The target is a bromodomain-containing protein from Diphyllobothriidae.

Target sequence: MNDSVSSLAARLRPVLEAVKAHKLAGPFLRPVTAAEAPGYFSLIVFPIDLRTMTERLKNRYYVQKELFIADMRRMFHNCRTYNLPESDLYKNVSTIETFFIRKMKEAGLWDG

Starting antibody Fv, heavy chain (HC) and light chain (LC): VH: EVQLVESGGGLVQPGGSLRLSCAASGFTISDSGMSWVRQAPGKGLEWVSVIWSYGDTYYADSVKGRFTISRHNSKNTLYLQMNSLRAEDTAVYYCARLDENGLVWGQGTTVTVSS VL: DIVMTQSPSFLSASVGDRVTITCRASQGIYSFQLAWYQQKPGKAPKLLIYAASKLASGVPSRFSGSGSGTEFTLTISSLQPEDFATYYCQQKNYGSPITFGQGTKLEIK

Folding the sequences together gives this model.
Amino acid sequence: MNDSVSSLAARLRPVLEAVKAHKLAGPFLRPVTAAEAPGYFSLIVFPIDLRTMTERLKNRYYVQKELFIADMRRMFHNCRTYNLPESDLYKNVSTIETFFIRKMKEAGLWDG
Amino acid sequence: EVQLVESGGGLVQPGGSLRLSCAASGFTISDSGMSWVRQAPGKGLEWVSVIWSYGDTYYADSVKGRFTISRHNSKNTLYLQMNSLRAEDTAVYYCARLDENGLVWGQGTTVTVSS
Amino acid sequence: DIVMTQSPSFLSASVGDRVTITCRASQGIYSFQLAWYQQKPGKAPKLLIYAASKLASGVPSRFSGSGSGTEFTLTISSLQPEDFATYYCQQKNYGSPITFGQGTKLEIK
């Protein structure tokens, strides 16, 4: 196993766990289903969620931090694409995004 | 086959409490959003509460602070705890599962709040 | 919360008539968030239309839905005796409260 990938995973894990523990993270903890989100798969081509990211982290998919950031940004983008701007979830995702960026900066993993 | 069976309705005095139950079969209750909807005699449908699959809950302003939605996952059962009941809470209460195409409804249970 | 307003609240019509019921949302919604229900006395509501325009299973083709954004319509092209009921529009947005229109009671003239 590549030690640099394992070292990156160890640095990313606290960030991912902090996002998952966020009080507003509930809608992102599991894959979105059509039952709860009508028409979701008509609008969202590449779904992603925190459970899938947890499995990717465990499986060493994140060989670079940019892959982790891309998945997290895709999760936020999907939320803003599906939900209308006035919705609570659209507003809440901005709070989670700010929190995520702060945690990445604290971990020394954010370039700007 | 999805089934929702409400129970626990009855006659109760103002200020009293009542707990409604909704036994679910044909799906796992924690995998879906679940809702209570009520209908006062001769009136329209009024949404009461929802619990999303991830556990977050929402309430109509008319019941906020008095009603609590919850579920017991191993019993596959949804609950509505109703406290500080008022005459205007008199209604048929429907359990509903959130589905891709709309709501899947139970048969309803009647709550009457009267002195 | 998204307020759903139906018009008319009450409609009197004859068998064979064409009727149209309107539902207005207080803010724009996606069509797939909008459903229509039929309710007869003493019964739970029955899904008629989902995604604003798609017929639910077993619903006769005389029912149709249309609209987008803030305005949606339910149309019954030729009323049948079994269509005298109350009709509700409903919106559902993931992670938010659910809301119904106040209903439209359709009675025989």
């Amino acid at each position: 196993m590549n030690d640099s990938v394992s070292s990156l995973a160890a640095r990313l894990r606290p960030v991912l766990e902090a996002v998952k523990a966020h009080k507003l993270a509930g809608p992102f903890l599991r894959p979105v289903t059509a039952a709860e989100a009508p028409g979701y798969f008509s609008l969202i081509v590449f779904p992603i969620d925190l459970r899938t990211m947890t499995e990717r982290l465990k499986n060493r998919y994140y060989v670079q931090k940019e892959l982790f950031i891309a998945d997290m940004r895709r999760m936020f983008h999907n939320c803003r694409t599906y939900n209308l701007p006035e919705s609570d979830l659209y507003k809440n995702v901005s709070t989670i995004e700010t929190f995520f960026i702060r945690k990445m900066k604290e971990a020394g993993l954010w370039d700007g | 086959e999805v089934q929702l069976v409400e129970s626990g309705g009855g006659l109760v005095q103002p200020g009293g409490s009542l707990r409604l139950s909704c036994a679910a079969s044909g799906f796992t209750i924690s995998d879906s959003g679940m809702s209570w909807v009520r209908q006062a005699p001769g009136k329209g449908l009024e949404w009461v509460s929802v619990i999303w699959s991830y556990g977050d809950t929402y309430y109509a302003d008319s019941v906020k602070g008095r009603f609590t939605i919850s579920r017991h996952n191993s019993k596959n059962t949804l609950y509505l705890q109703m406290n500080s009941l008022r005459a205007e809470d008199t209604a048929v209460y429907y359990c509903a599962r959130l589905d891709e195409n709309g709501l899947v409804w139970g048969q309803g249970t009647t709550v009457t709040v009267s002195s | 919360d998204i307020v759903m307003t139906q018009s008319p609240s009450f409609l009197s019509a004859s068998v064979g008539d064409r009727v149209t019921i309107t539902c207005r949302a207080s803010q724009g919604i996606y069509s797939f968030q909008l459903a229509w229900y039929q309710q007869k006395p003493g019964k739970a509501p029955k899904l008629l239309i989902y995604a604003a325009s798609k017929l639910a299973s077993g619903v006769p083709s005389r029912f149709s839905g249309s609209g987008s954004g803030t305005e949606f319509t339910l149309t019954i092209s030729s009323l049948q005796p079994e269509d005298f009921a109350t009709y509700y529009c409903q919106q559902k947005n993931y992670g938010s409260p659910i809301t119904f229109g106040q209903g439209t009671k359709l009675e025989i003239k």

Every structure and binding outcome here comes from computation, not measurement.

## HC position 53: asparagine

The first design puts asparagine in place of HC Ser53 (numbering is sequential along each chain) and is predicted to bind far worse. In the parent sequence, this CDR-H2 serine hydrogen bonds through its backbone to target Arg30 and Glu36, and through its hydroxyl to Glu36. The variant yields no reliable pose, so what asparagine does there is unclear. Serine stays.

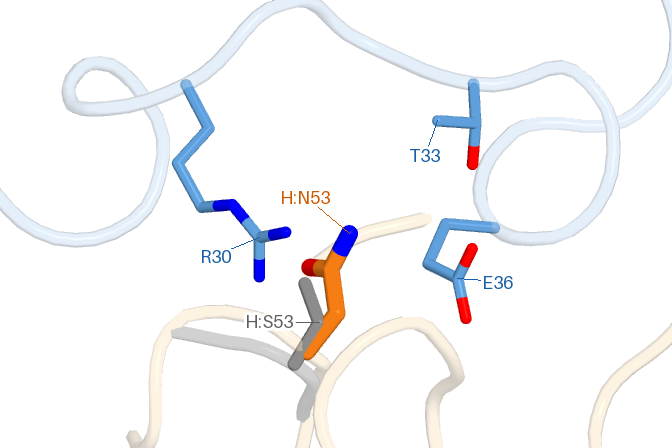
Asparagine (orange) in place of HC Ser53 (gray), with target Arg30, Thr33 and Glu36 (blue). Each close-up shows one of several predicted models, with close polar atoms joined by dashes; the text follows the consensus of the predictions, so the two can differ.

## LC position 28: glutamine

Glutamine in place of LC Gly28 leaves predicted affinity about the same. Either residue at this CDR-L1 position only grazes target Leu84, and neighboring LC Ile29 loses its packing against that leucine at no evident cost. The substitution is not kept.

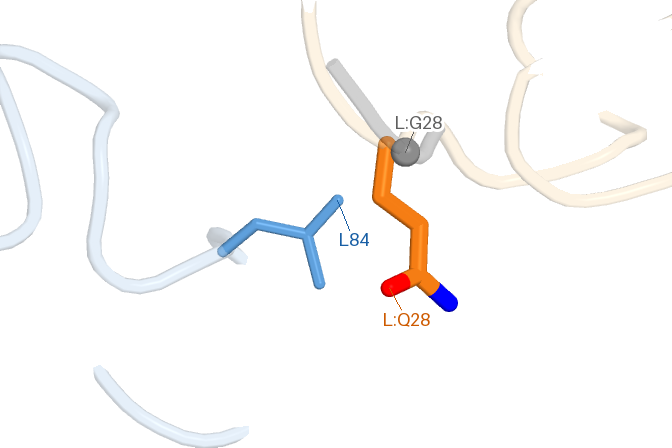
Glutamine in place of LC Gly28, with target Leu84.

## HC position 53: histidine

With histidine in place of HC Ser53, the design ranks level with the parent sequence. Histidine preserves the hydrogen bonds to target Arg30 and Glu36, adds one to the backbone of target Pro31, and packs against target Arg30, Thr33 and Glu36. Packing lost at LC Ile29 and Lys92 may offset these gains. The parent sequence is unchanged.

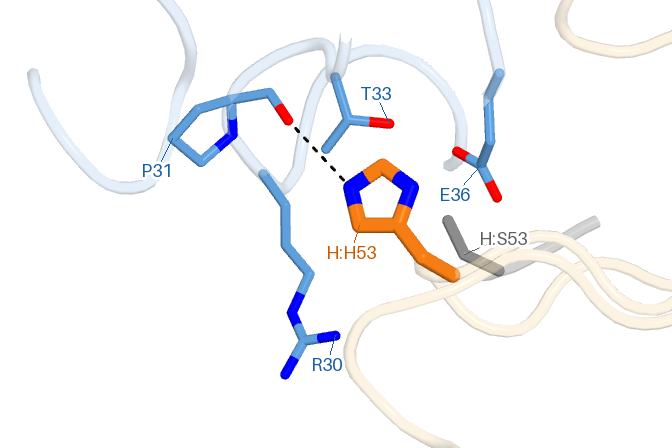
Histidine in place of HC Ser53, with target Arg30, Pro31, Thr33 and Glu36.

## HC position 33: serine

Serine in place of HC Gly33, in CDR-H1, is expected to reduce affinity. Glycine hydrogen bonds to target Glu36 through its backbone, whereas serine packs against the glutamate and bonds through its side chain. The carboxylate may fit best directly against the main chain, an approach that glycine leaves open. Glycine is retained.

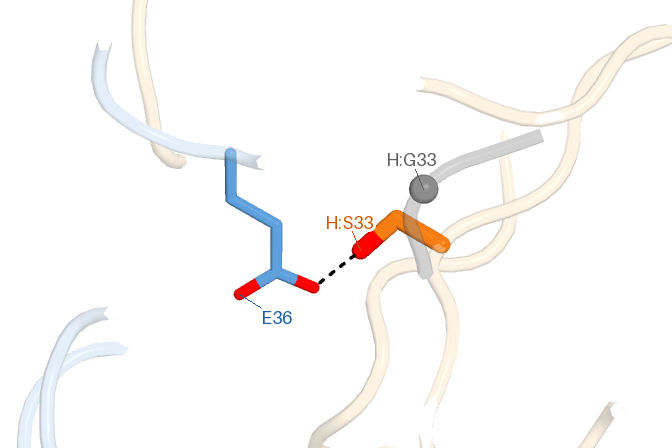
Serine in place of HC Gly33, with target Glu36.

## LC position 33: tryptophan

Tryptophan in place of LC Gln33, in CDR-L1, is expected to enhance affinity. Glutamine hardly reaches target Leu84, but tryptophan packs against both Leu84 and target Tyr82 and hydrogen bonds to the tyrosine. An indole offers a broad nonpolar face and an NH donor, which plausibly suits this patch.

The neighbors adjust: LC Gln27 takes over packing against target Leu84 from LC Ile29 and Tyr30, while LC Tyr94 replaces LC Phe32 against target Tyr82. This design becomes the parent sequence.

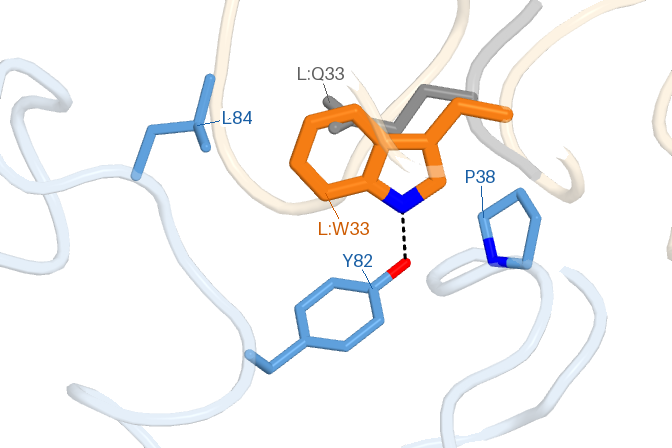
Tryptophan in place of LC Gln33, with target Pro38, Tyr82 and Leu84.

## LC position 92: isoleucine

A design with isoleucine in place of LC Lys92 ranks far lower. This CDR-L3 position still packs against target Pro38, but a hydrocarbon side chain cannot supply lysine's hydrogen bond to the backbone of target Ala35. Nearby LC Tyr94 also loses its bond to the backbone of target Pro27 and its contact with target Val32, suggesting that lysine helps seat the loop. Lysine stays.

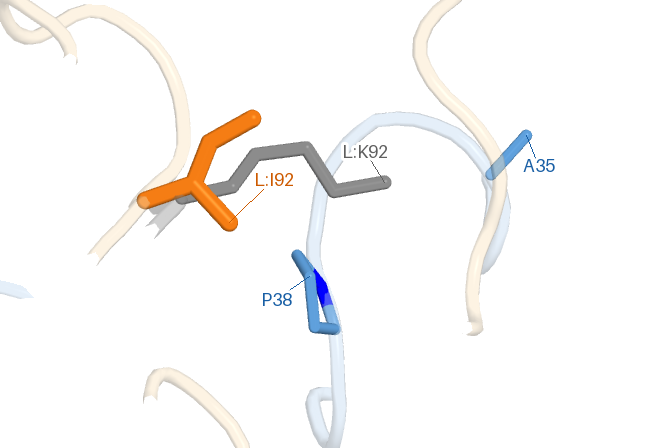
Isoleucine in place of LC Lys92, with target Ala35 and Pro38.

## HC positions 32 and 53, LC positions 28 and 33

This design combines arginine in place of both HC Ser32 and HC Ser53, leucine in place of LC Gly28, and methionine in place of LC Trp33. It is predicted to bind far worse and is discarded. The substitutions remove the serine that bonds to target Glu36 and the indole that meets target Tyr82 and Leu84. Either loss could matter, but the modelled pose is uncertain and no single substitution can be blamed.

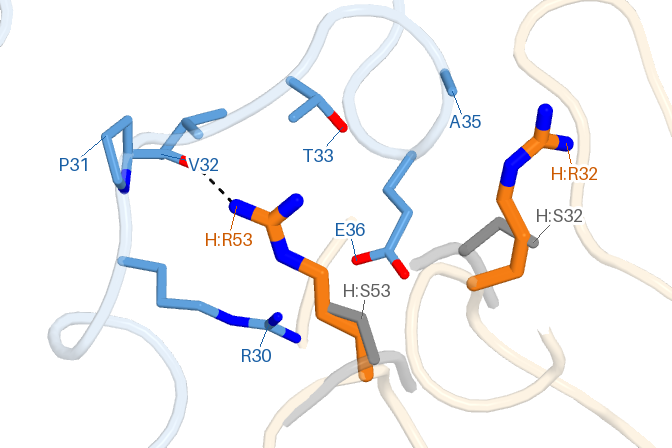
Arginine in place of HC Ser53 and Ser32, with target residues including Arg30, Thr33 and Glu36.

## HC position 32: alanine

Alanine in place of HC Ser32 is expected to have little effect on affinity. Both side chains at this CDR-H1 position merely brush target Glu36, so the hydroxyl appears dispensable. The parent sequence remains as it is.

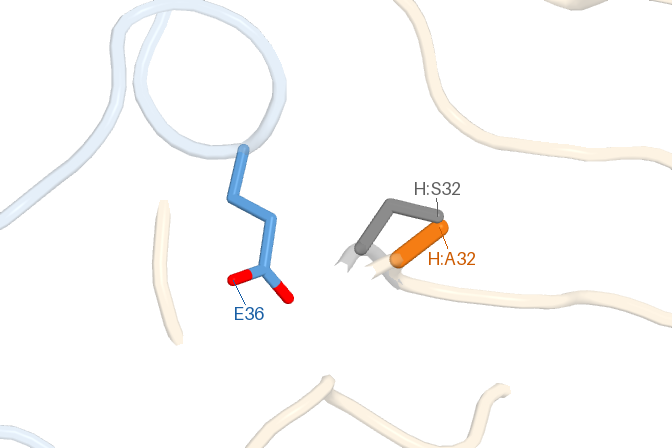
Alanine in place of HC Ser32, with target Glu36.

## HC position 58: arginine

With arginine in place of HC Tyr58, the antibody is predicted to bind better. The CDR-H2 tyrosine scarcely contacts target Asp88, whereas the long, positively charged arginine forms a salt bridge with it. That charge pairing is the likely source of the gain, perhaps helped by a new hydrogen bond from the backbone of LC Gly95 to target Asn83. Arginine is carried forward.

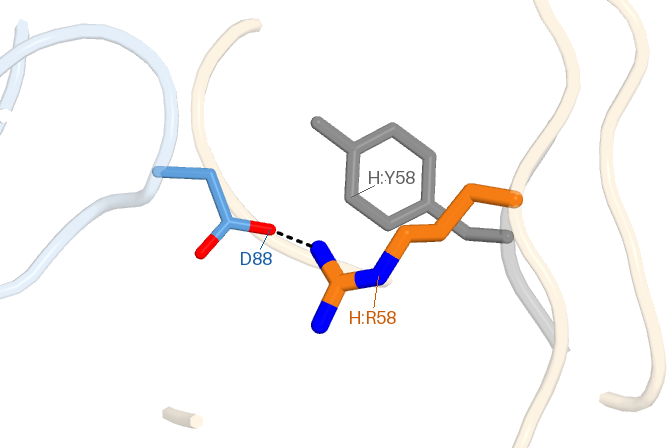
Arginine in place of HC Tyr58, with target Asp88.

## LC position 92: arginine

Arginine in place of LC Lys92 ranks higher and joins the parent sequence. Like lysine, it bonds to the backbone of target Ala35 and packs against target Pro38. Taken with the isoleucine result, this suggests a need for a long hydrogen bond donor. The unchanged local contacts do not explain arginine's advantage, although LC Gln27 gains a hydrogen bond to target Glu86.

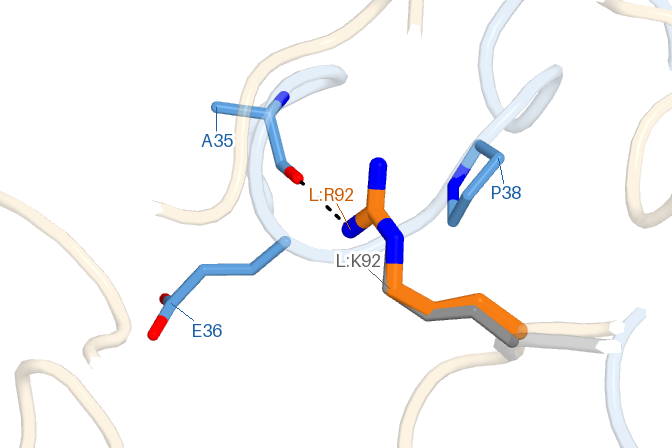
Arginine in place of LC Lys92, with target Ala35, Glu36 and Pro38.

## HC positions 53, 56 and 99, LC position 30

Here the design carries arginine in place of HC Ser53, glutamate in place of HC Asp56, tyrosine in place of HC Asp99, and leucine in place of LC Tyr30. Predicted affinity falls sharply, and none is kept.

In the parent sequence, the aspartates make only glancing contact with target Pro27 and Ala35. The other positions do more: HC Ser53 bonds to target Arg30 and Glu36, while LC Tyr30 packs against target Leu43 and bonds to the backbone of target Thr81. Their loss is a plausible cause, but without a dependable pose or separate variants it remains a guess.

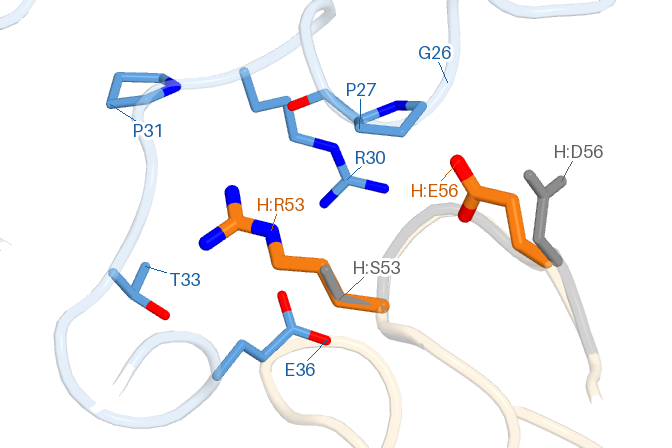
Arginine in place of HC Ser53 and glutamate in place of HC Asp56, laid onto the earlier design's pose, with target residues including Pro27, Arg30 and Glu36.

## HC positions 32, 54 and 101, LC position 93

This design combines alanine in place of HC Ser32, tryptophan in place of HC Tyr54, proline in place of HC Asn101, and glutamine in place of LC Asn93. It is predicted to bind better and becomes the parent sequence.

In CDR-H2, tryptophan lies against target Gly26 and Pro27 as tyrosine does, a surface suited to a flat ring. The CDR-H3 proline has no stable target contact, and HC Ala32 and LC Gln93 remain marginal. Elsewhere, HC Asp31 gains a salt bridge with target Arg30 and LC Phe32 gains packing against target Pro38, while LC Tyr94 loses packing against target Pro27. A broader ring or a stiffer loop might help, but only the alanine has been tested alone, and it is neutral.

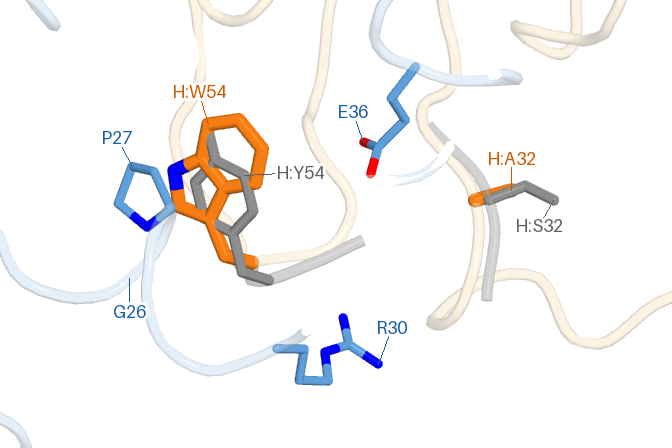
Tryptophan in place of HC Tyr54 and alanine in place of HC Ser32, with target Gly26, Pro27, Arg30 and Glu36.

## LC position 27: lysine

Lysine in place of LC Gln27 ranks about the same. The CDR-L1 glutamine now only skims target Leu84, while lysine packs against target Glu86 and forms a salt bridge with it. The cost of desolvating and ordering these flexible side chains may cancel their attraction. Glutamine stays.

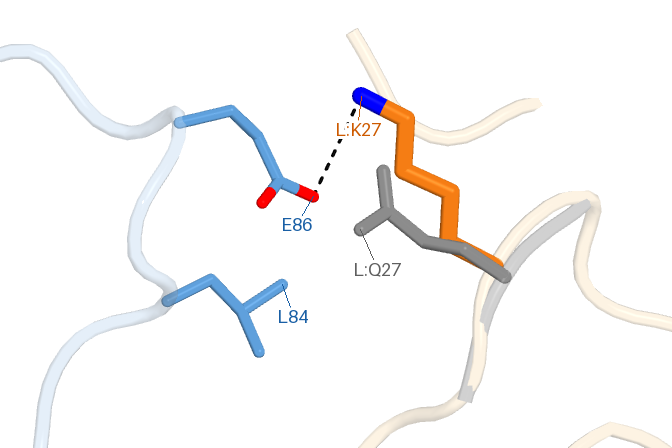
Lysine in place of LC Gln27, with target Leu84 and Glu86.

## HC position 53: tyrosine

Tyrosine in place of HC Ser53 is expected to reduce affinity. It packs against target Arg30 and Glu36 but gives up serine's hydrogen bonds to them, bonding instead to the backbone of target Gly26. HC Trp52 also loses its packing against target Glu36. New hydrogen bonds from HC Asp31 and LC Arg92 apparently do not compensate, and serine is retained. Since histidine is tolerated and the smaller asparagine is not, preserving the original bonds seems more important than size.

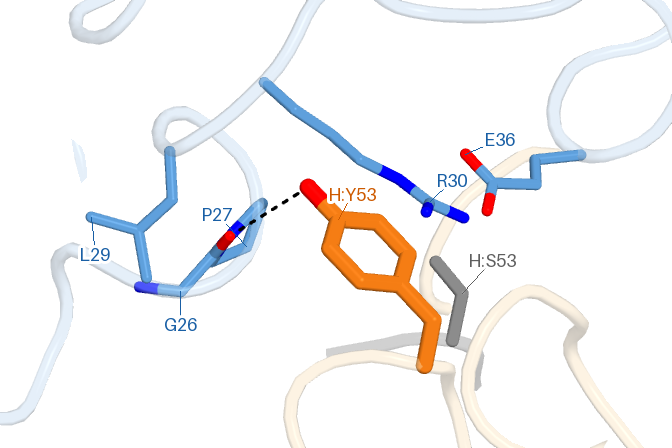
Tyrosine in place of HC Ser53, with target residues including Gly26, Arg30 and Glu36.

## HC position 58, LC positions 30, 31 and 92

With tyrosine in place of HC Arg58, arginine in place of LC Tyr30, threonine in place of LC Ser31, and glutamine in place of LC Arg92, the design ranks far lower and is set aside.

HC Tyr58 trades the salt bridge with target Asp88 for a hydrogen bond. LC Arg30 still bonds to the backbone of target Thr81 but no longer packs against target Leu43, and LC position 31 stays out of steady contact. LC Gln92 loses the bond to target Ala35 and hardly reaches target Pro38, while LC Tyr94 loses contact with target Val32. These losses probably add up, though their shares cannot be separated.

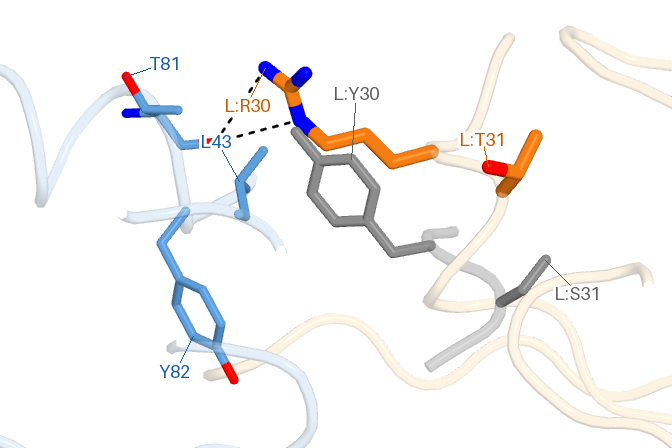
Arginine in place of LC Tyr30 and threonine in place of LC Ser31, with target Leu43, Thr81 and Tyr82.

## The resulting antibody

The best design carries HC Ala32, Trp54, Arg58 and Pro101 with LC Trp33, Arg92 and Gln93. It is predicted to bind far better than the starting antibody, through a confidently modelled interface.

Final sequence: VH: EVQLVESGGGLVQPGGSLRLSCAASGFTISDAGMSWVRQAPGKGLEWVSVIWSWGDTRYADSVKGRFTISRHNSKNTLYLQMNSLRAEDTAVYYCARLDEPGLVWGQGTTVTVSS VL: DIVMTQSPSFLSASVGDRVTITCRASQGIYSFWLAWYQQKPGKAPKLLIYAASKLASGVPSRFSGSGSGTEFTLTISSLQPEDFATYYCQQRQYGSPITFGQGTKLEIK

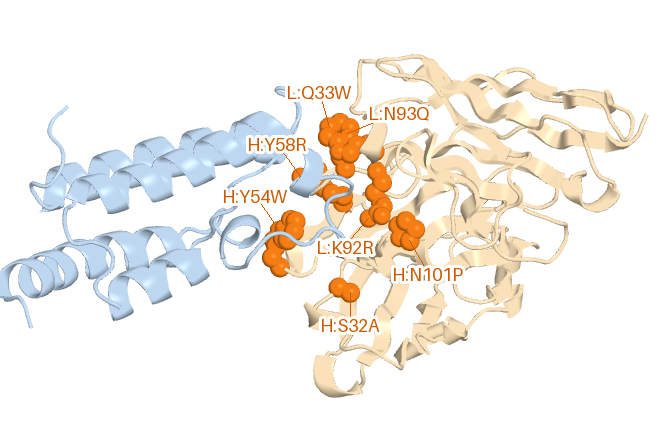
The final complex, with the target in pale blue, the antibody in pale orange, and side chains that differ from the start as orange spheres.

## What the predictions favor

On the HC, the predictions favor close hydrogen bonding around target Arg30 and Glu36, with glycine at position 33 and serine, or equally histidine, at 53. HC Asp31 and Trp52 support that region. An aromatic ring at HC 54 covers target Gly26 and Pro27, and arginine at HC 58 pairs with target Asp88.

On the LC, they favor tryptophan at position 33 against target Tyr82 and Leu84, and a long, positively charged donor at 92, preferably arginine, reaching the backbone of target Ala35. LC Tyr30, Phe32 and Tyr94 supply further aromatic packing, although none is varied alone.

The substitutions to avoid on this evidence are serine at HC 33, asparagine or tyrosine at HC 53, and isoleucine at LC 92. Arginine at HC 53 is suspect, but appears only in combinations. Lysine at LC 27 and glutamine at LC 28 bring no predicted benefit.